Nanobody variants against the molybdopterin synthase catalytic subunit

The target is the bacterial molybdopterin synthase catalytic subunit: MDITKTIAQLKQEPGFAENVGMLLAHNGVVRGWSRGDGKPVSAVTVKVDHDKIEALRQEYEQKPGIFRVLIEACEGTLKPGDDLLFIIVAGALREDVKPVLAEVLDRVKDEAVTKSEAKLA

The starting nanobody, numbered sequentially along its chain, is: QVQLVESGGGLVQPGGSLRLSCAASGRNVGNLKINWVRQPPGKGLEWVSGIKGYGSIITYADSVEGRFTIIRDNDKKMVYLQMTSLKTEDTAVYYCARTGQWPNDLKYEGQGTQVTVSS

In silico complex, binder last:
Amino acid sequence: MDITKTIAQLKQEPGFAENVGMLLAHNGVVRGWSRGDGKPVSAVTVKVDHDKIEALRQEYEQKPGIFRVLIEACEGTLKPGDDLLFIIVAGALREDVKPVLAEVLDRVKDEAVTKSEAKLA
Amino acid sequence: QVQLVESGGGLVQPGGSLRLSCAASGRNVGNLKINWVRQPPGKGLEWVSGIKGYGSIITYADSVEGRFTIIRDNDKKMVYLQMTSLKTEDTAVYYCARTGQWPNDLKYEGQGTQVTVSS
Repeated sequence: MDITKTIAQLKQEPGFAENVGMLLAHNGVVRGWSRGDGKPVSAVTVKVDHDKIEALRQEYEQKPGIFRVLIEACEGTLKPGDDLLFIIVAGALREDVKPVLAEVLDRVKDEAVTKSEAKLA
Repeated sequence: QVQLVESGGGLVQPGGSLRLSCAASGRNVGNLKINWVRQPPGKGLEWVSGIKGYGSIITYADSVEGRFTIIRDNDKKMVYLQMTSLKTEDTAVYYCARTGQWPNDLKYEGQGTQVTVSS
């Protein structure tokens, strides 16, 4: 996902100007070391449950004050510095948008994405 | 997986009324933002109206505002388009579409329902 272009396209959707006061974006990136043991990571193989991603996107999009939720989880073999996850939440007020981004992010990581790390020696 | 099936089209005179139905099936259909789109003869798709899962956000194209009403019944898994004051310009195949995962992406899989407004 190109976040800047995606936001520009989102602003073209009918009802955006009437219903959106805030957009928040999350961009998860592959880190060069393992959270578990701190050792260097050479690659991450990511599997994505795309049906679960779409279900979560729809669930959170219908929350009060939310105009749109967009989720793209990157699948395959990724290297440190590569994009892992994009989430955009657009809604009326920051008190509508901030909790929704935080919660959907946790749900996606817990329920829809599985990672397997390849380590250096 | 969600399926959307349109019905209720027909031939009507200008100034007439018609109600289109969109039957939704699948899991969590109450969470879907549902849209009506139409394809006039020899033209591309035109967005008509949209309704959020709770019905809290309803939007209309300028060309139909005041004449068309989008209605949602989550208990029956139905979305309707109540059309009044129909014009010959409203002649089109009408599709029920869900909002896709990308900006301005509308997903429809039904055959559509033909509305013809003619004297």

All structures and outcomes described here are computed predictions, and none has been measured in an experiment.

The first candidate changes P to M at position 103, in the binder's CDR3 loop, and the result is a predicted loss. Methionine replaces a compact ring that restrains the backbone with a long, flexible chain. Neither this candidate nor the starting design can be placed reliably on the target, so contacts cannot explain the difference. The starting design remains the parent, meaning the best design so far and the one that receives the next edit.

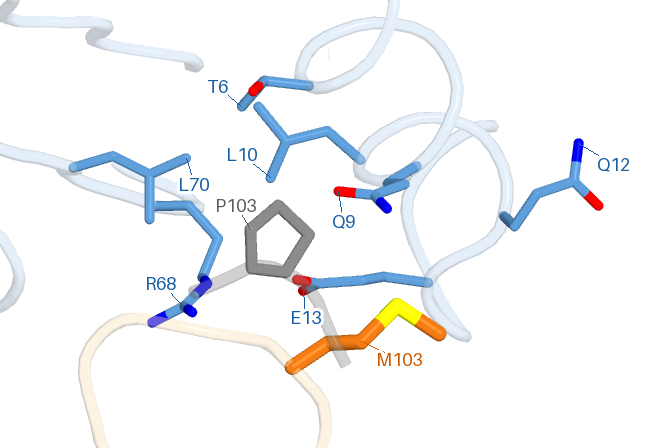
P to M at position 103 near target T6, Q9, L10 and L70, with the old side chain gray, the new one orange and target residues blue. These views use one predicted model apiece and draw its polar contacts as dashes; the text counts only contacts that most of the models share.

Changing Q to F at position 101, in the same loop, also gives a predicted loss. A polar amide becomes an aromatic ring, but the binding geometry is uncertain both before and after, so no particular interaction can be blamed. Q101 stays.

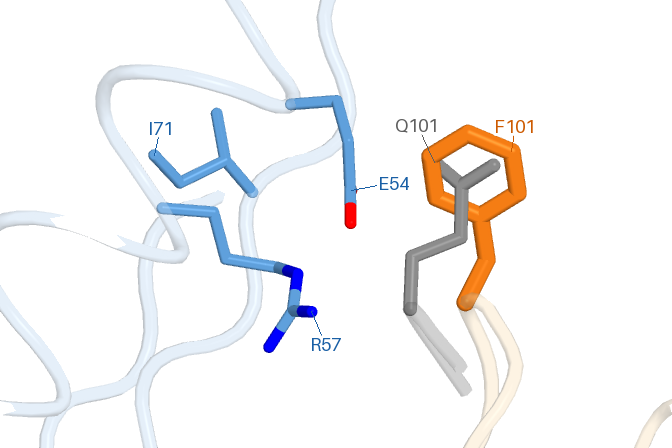
Q to F at position 101, with target E54, R57 and I71.

With T to D at position 99, near the start of CDR3, the prediction is essentially unchanged. Aspartate introduces a negative charge, yet the nanobody still has no dependable placement in which to look for a charged partner. The edit is dropped.

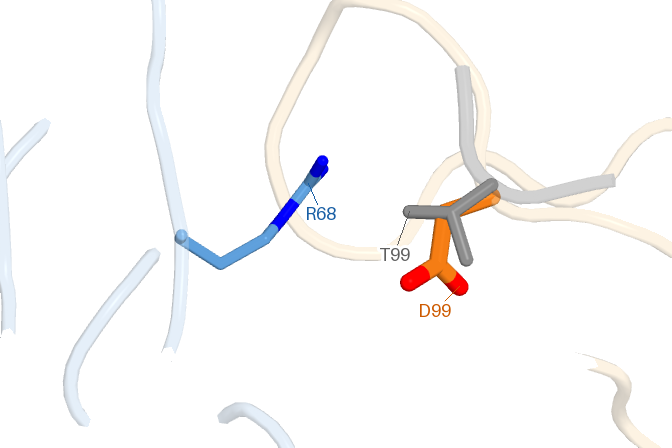
T to D at position 99, with target R68.

Next comes T to L at position 59, just after CDR2, which brings a predicted gain. The nanobody now adopts a credible pose, with its L59 resting against G15 in a target loop. Glycine leaves the backbone exposed, and a nonpolar leucine may cover that surface better than the shorter threonine, although there is no reliable earlier pose for comparison. This candidate becomes the parent.

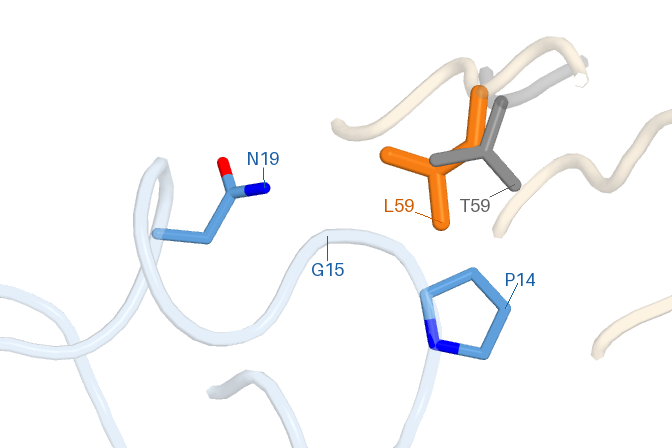
T to L at position 59, with target P14, G15 and N19.

Two CDR1 edits arrive together, G to H at position 30 and N to P at position 31, for a predicted gain. Binder G30 has no lasting contact, whereas H30 lies against Q58 and E59 on a target helix and hydrogen bonds to the E59 backbone. Binder N31 touches target Q58 and Q62 and bonds to Q62 through its backbone, while P31 only grazes Q62.

Elsewhere, the backbone of binder K33 takes up a hydrogen bond to target Q62, and binder T99 gains one to target R57. That arginine also loses its contact with binder Q101 and ends up near the like charge of binder R98. Proline may stiffen the loop while histidine adds surface, but neither edit can be credited alone. Both are carried forward.

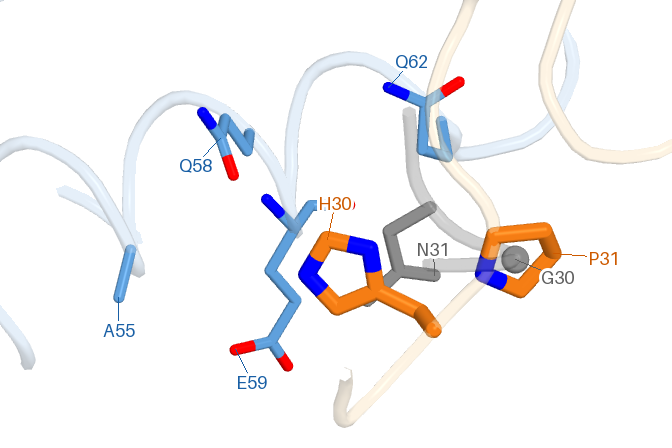
G to H at position 30 and N to P at position 31 near target Q58, E59 and Q62, with the old binder laid onto the new pose.

A change of P to H at position 103 produces a large predicted loss. In the parent, P103 nestles against T6, Q9 and L10 on a target helix and L70 on a target strand. With histidine, the complex no longer has a trustworthy arrangement. A bigger, polar ring probably suits this leucine-lined patch poorly, and the loop also gives up proline's restraint. The parent keeps P103.

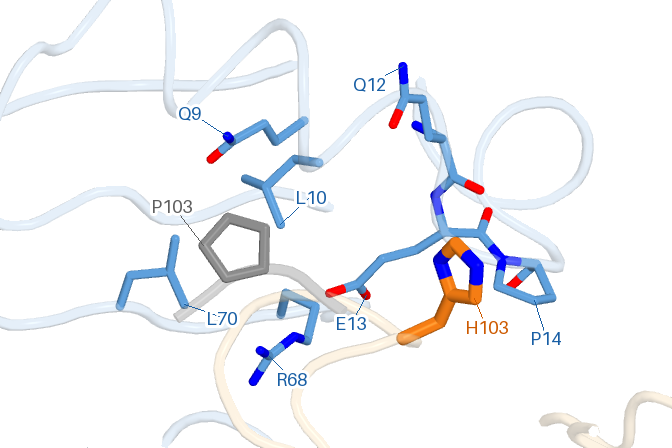
P to H at position 103 near target Q9, L10 and L70, with the variant laid onto the parent's pose.

Substituting K to T at position 33, at the end of CDR1, yields a predicted gain. Binder K33 reaches target Q62 through its backbone, while T33 makes a side-chain hydrogen bond to it. Binder K52 shifts as well, leaving target Q62 and the K63 backbone and adding hydrogen bonds to the backbone of target E61 and F67. The short hydroxyl side chain seems to fit beside the glutamine and may let K52 settle more favorably. T33 joins the parent.

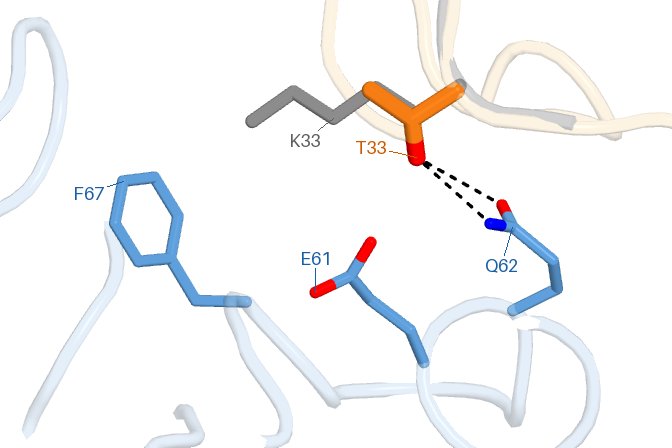
K to T at position 33, with target E61, Q62 and F67.

For P to L at position 103, the outcome is a large predicted loss. Leucine still meets target Q9, L10 and L70 but no longer T6. Binder T99 loses its packing against target E61 and R68, and binder K52 loses its bond to the target I66 backbone, although binder K52 and I57 now touch target F67. Being nonpolar is evidently not enough at 103, which suggests that proline's shape or backbone restraint matters. The edit is discarded.

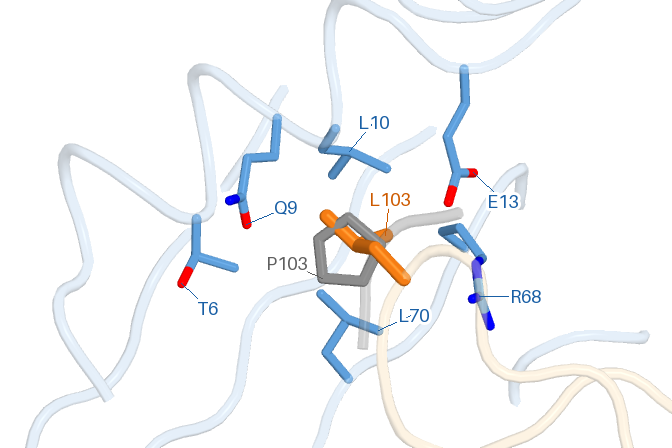
P to L at position 103, with target T6, Q9, L10 and L70.

Pairing P to W at position 103 with N to D at position 104 leads to a large predicted loss. Tryptophan sits against target E13 and P14, away from the patch that proline occupies. Binder N104 bonds to the target Q9 backbone and, through its own backbone, to target E13, whereas D104 holds no stable contact. Tryptophan may be too bulky, and aspartate lacks the amide donor and could be repelled by E13. Their shares of the loss cannot be separated, and neither is kept.

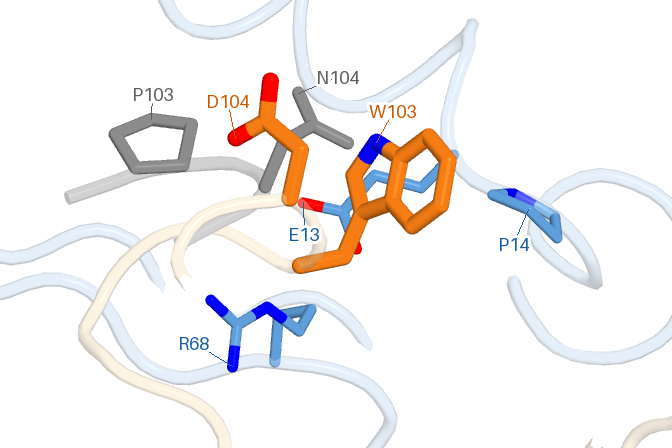
P to W at position 103 and N to D at position 104 near target E13, P14 and R68, with the old binder laid onto the new pose.

The edit H to N at position 30 comes out as a predicted loss. Asparagine keeps none of histidine's contacts with target Q58 and E59. Farther away, binder T99 loses its hydrogen bond to target R57 and its packing against E61 and R68, while binder K52 and Q101 pick up contacts with target F67 and R57, respectively. The cost could lie in that wider rearrangement as much as at position 30 itself. H30 is retained.

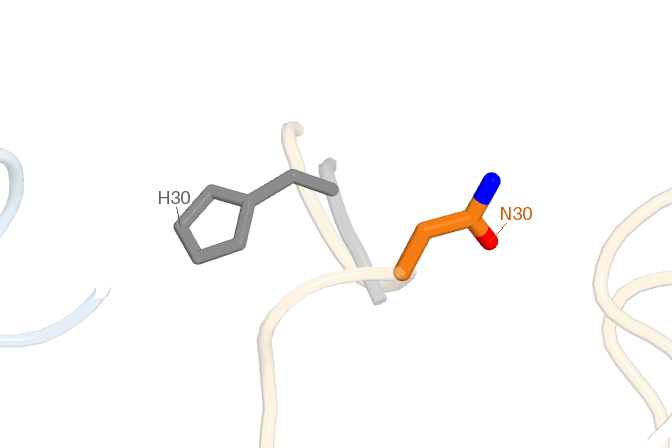
H to N at position 30, with the old binder laid onto the new pose and no target residue close enough to be drawn.

Going from Q to Y at position 101 registers a predicted loss. Binder Q101 only brushes target R57, L70 and I71, while tyrosine lies along target strand residues I71 and E72 and hydrogen bonds to the I71 backbone. These added contacts do not explain the result, though it agrees with the earlier loss for phenylalanine here. The parent is unchanged.

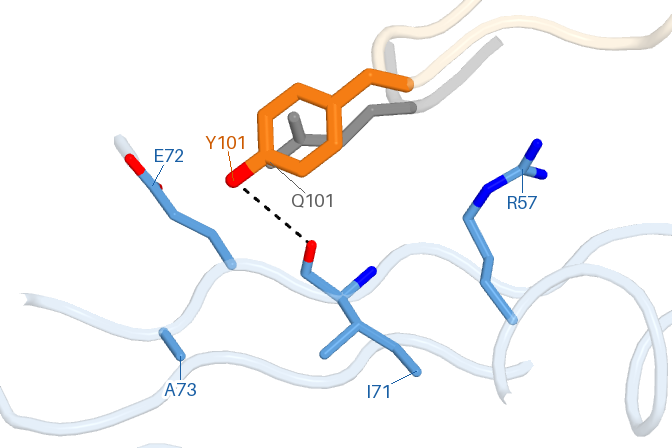
Q to Y at position 101, with target R57, I71 and E72.

Another candidate combines L to Y at position 32 with T to F at position 33, and it shows a large predicted loss. Binder L32 leans on target Q58, but Y32 finds no consistent partner. F33 covers target Q58 and Q62, yet has no hydroxyl to keep threonine's hydrogen bond. Binder G53 and Y54 also lose their hold on target Q62. The aromatic rings plausibly crowd this face of the helix, though either could be mainly responsible. Both edits are set aside.

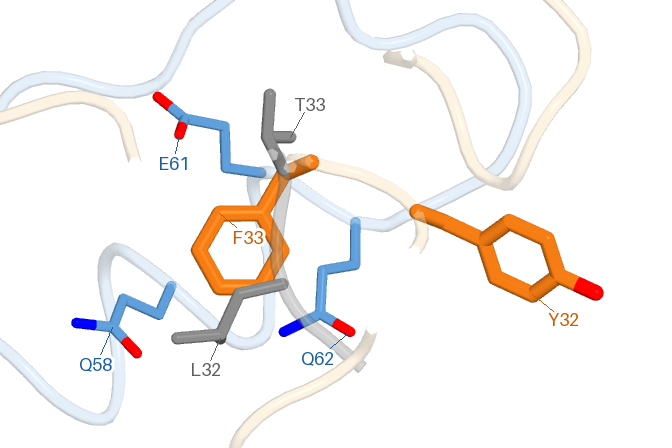
L to Y at position 32 and T to F at position 33, with target Q58, E61 and Q62.

When P to Q at position 31 accompanies W to A at position 102, a large predicted loss follows. Q31 makes more contact than proline does, touching target E59 and bonding through its backbone to Q62. A102 preserves the backbone hydrogen bond to target R68 but gives up tryptophan's packing against target M1 and E72. Binder T99 also loses its hydrogen bonds to target R57 and E61. Removing the broad indole surface is a plausible cause, but loosening CDR1 could contribute too. The parent keeps P31 and W102.

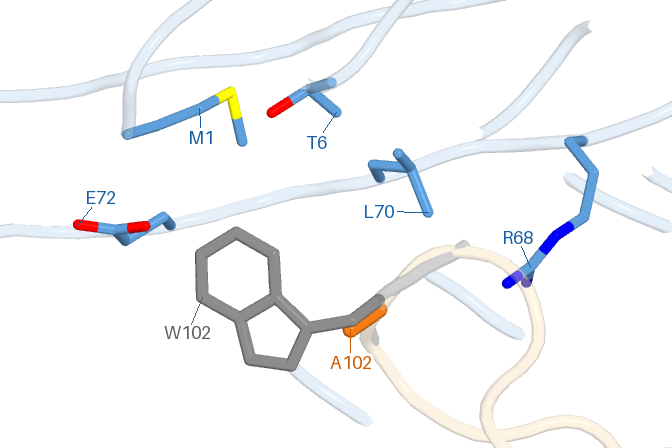
W to A at position 102, with target M1, R68, L70 and E72.

In CDR2, K to R at position 52 gives a predicted loss. The lysine donates hydrogen bonds to the backbone of target E61, I66 and F67. Of these, arginine keeps the F67 bond, and it forms a salt bridge with target E13 while coming close to the positive target R68. Binder H30, L32 and T33 each lose contact with part of the target helix. Lysine's compact ammonium group appears to fit the cluster of backbone carbonyls in a way the broad guanidinium does not. K52 stays.

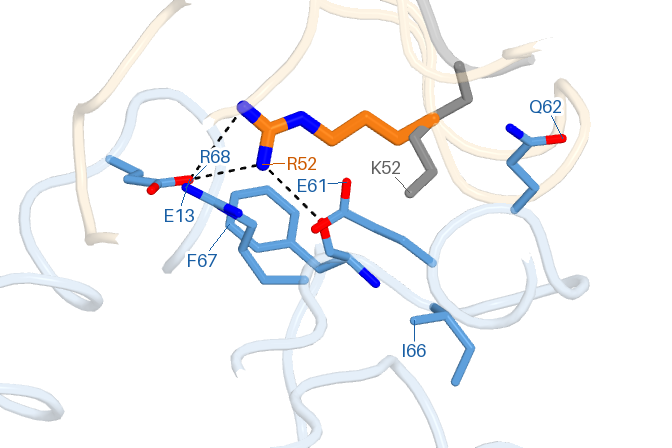
K to R at position 52, with target E13, E61, I66, F67 and R68.

Switching H to T at position 30 leaves the prediction about level. Like asparagine, threonine gives up the contacts with target Q58 and E59, but here nothing else at the interface changes. Histidine's own contacts therefore look dispensable, and the loss with asparagine more likely reflects the accompanying shifts, such as those at binder T99. The parent keeps H30.

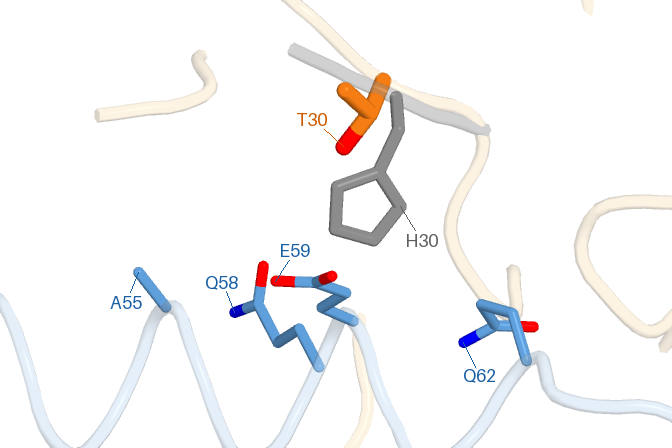
H to T at position 30, with target A55, Q58, E59 and Q62.

Together, I to S at position 57 and G to Q at position 100 cause a large predicted loss. In the parent, CDR2 residue I57 touches target N19, and the backbone of G100 hydrogen bonds to target R57 and R68. The candidate cannot be positioned with any confidence. A side chain at 100 might obstruct the close approach to the arginines, and serine removes nonpolar surface at 57, but the two effects are not separated. Neither edit goes forward.

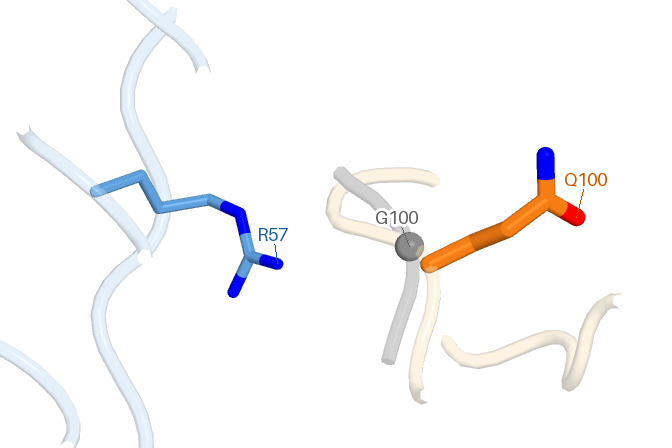
G to Q at position 100, with target R57.

The edit L to V at position 32 brings neither a predicted gain nor a loss. Valine rests on target Q58 as leucine does, and binder T33 adds a backbone hydrogen bond to target Q62 without evident benefit. Either aliphatic side chain seems adequate for this contact. L32 remains.

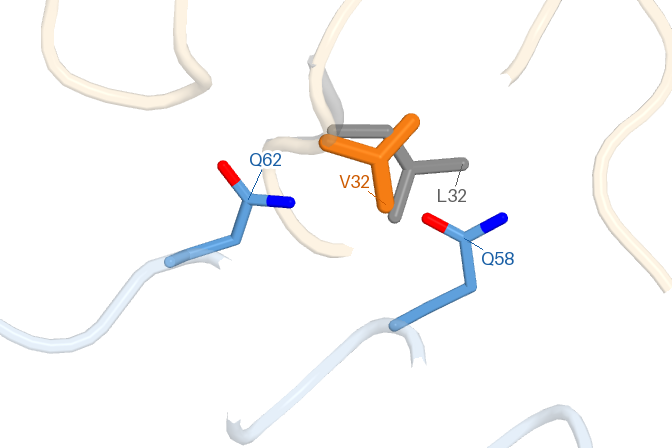
L to V at position 32, with target Q58 and Q62.

With I to L at position 57, there is no appreciable predicted change. Leucine maintains the contact with target N19 and also reaches target F67. The two side chains are alike in size and nonpolar character, which may be why the swap matters so little. I57 is kept.

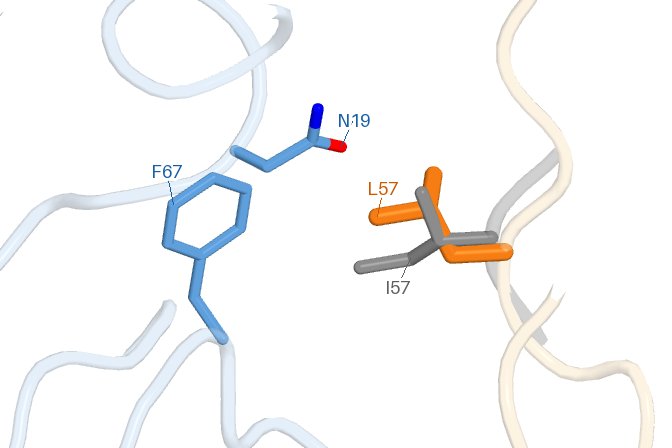
I to L at position 57, with target N19 and F67.

The best design overall carries G to H at position 30, N to P at position 31, K to T at position 33 and T to L at position 59. It represents a large predicted gain over the start, and its interface is modelled with moderate confidence.

Its sequence is: QVQLVESGGGLVQPGGSLRLSCAASGRNVHPLTINWVRQPPGKGLEWVSGIKGYGSIILYADSVEGRFTIIRDNDKKMVYLQMTSLKTEDTAVYYCARTGQWPNDLKYEGQGTQVTVSS

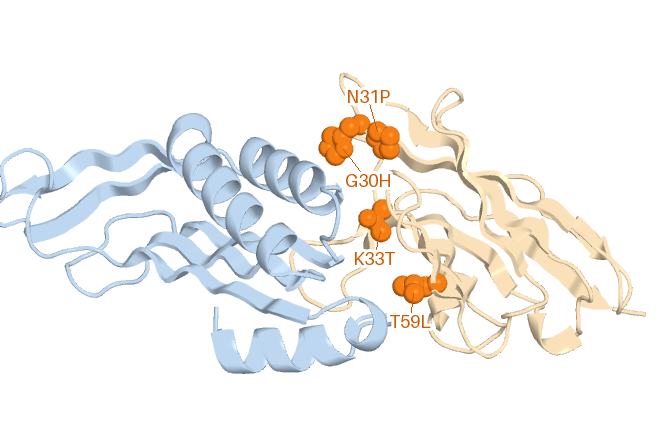
The whole final complex, with the target pale blue, the binder pale orange and side chains that differ from the start as orange spheres.

Against this target, the predictions favor a binder whose CDR3 fits closely. Position 103 wants proline against target T6, Q9, L10 and L70, since methionine, histidine and leucine each lose there as single edits. Around it, binder T99 offers a small hydrogen-bonding side chain to target R57 and E61, G100 brings its backbone to target R57 and R68, W102 spreads over target M1 and E72, and N104 bonds to target Q9 and E13. The case for glycine, tryptophan and asparagine is less certain, because each is changed only in a pair.

Along the target helix bearing Q58 to Q62, the favored residues are a small hydroxyl side chain at binder position 33 for target Q62 and lysine at 52 for the backbone of target E61, I66 and F67. H30 and P31 help as a pair, although threonine does about as well at 30. Modest aliphatic side chains suit the other varied positions: leucine at 59 over target G15, leucine or valine at 32, and isoleucine or leucine at 57.

The predictions argue against aromatic rings at binder position 101 or at 32 and 33 together, arginine at 52 and asparagine at 30. An added contact or salt bridge is no assurance of a predicted gain, especially when the hydrogen bonds of binder K52 or T99 are disturbed along with it.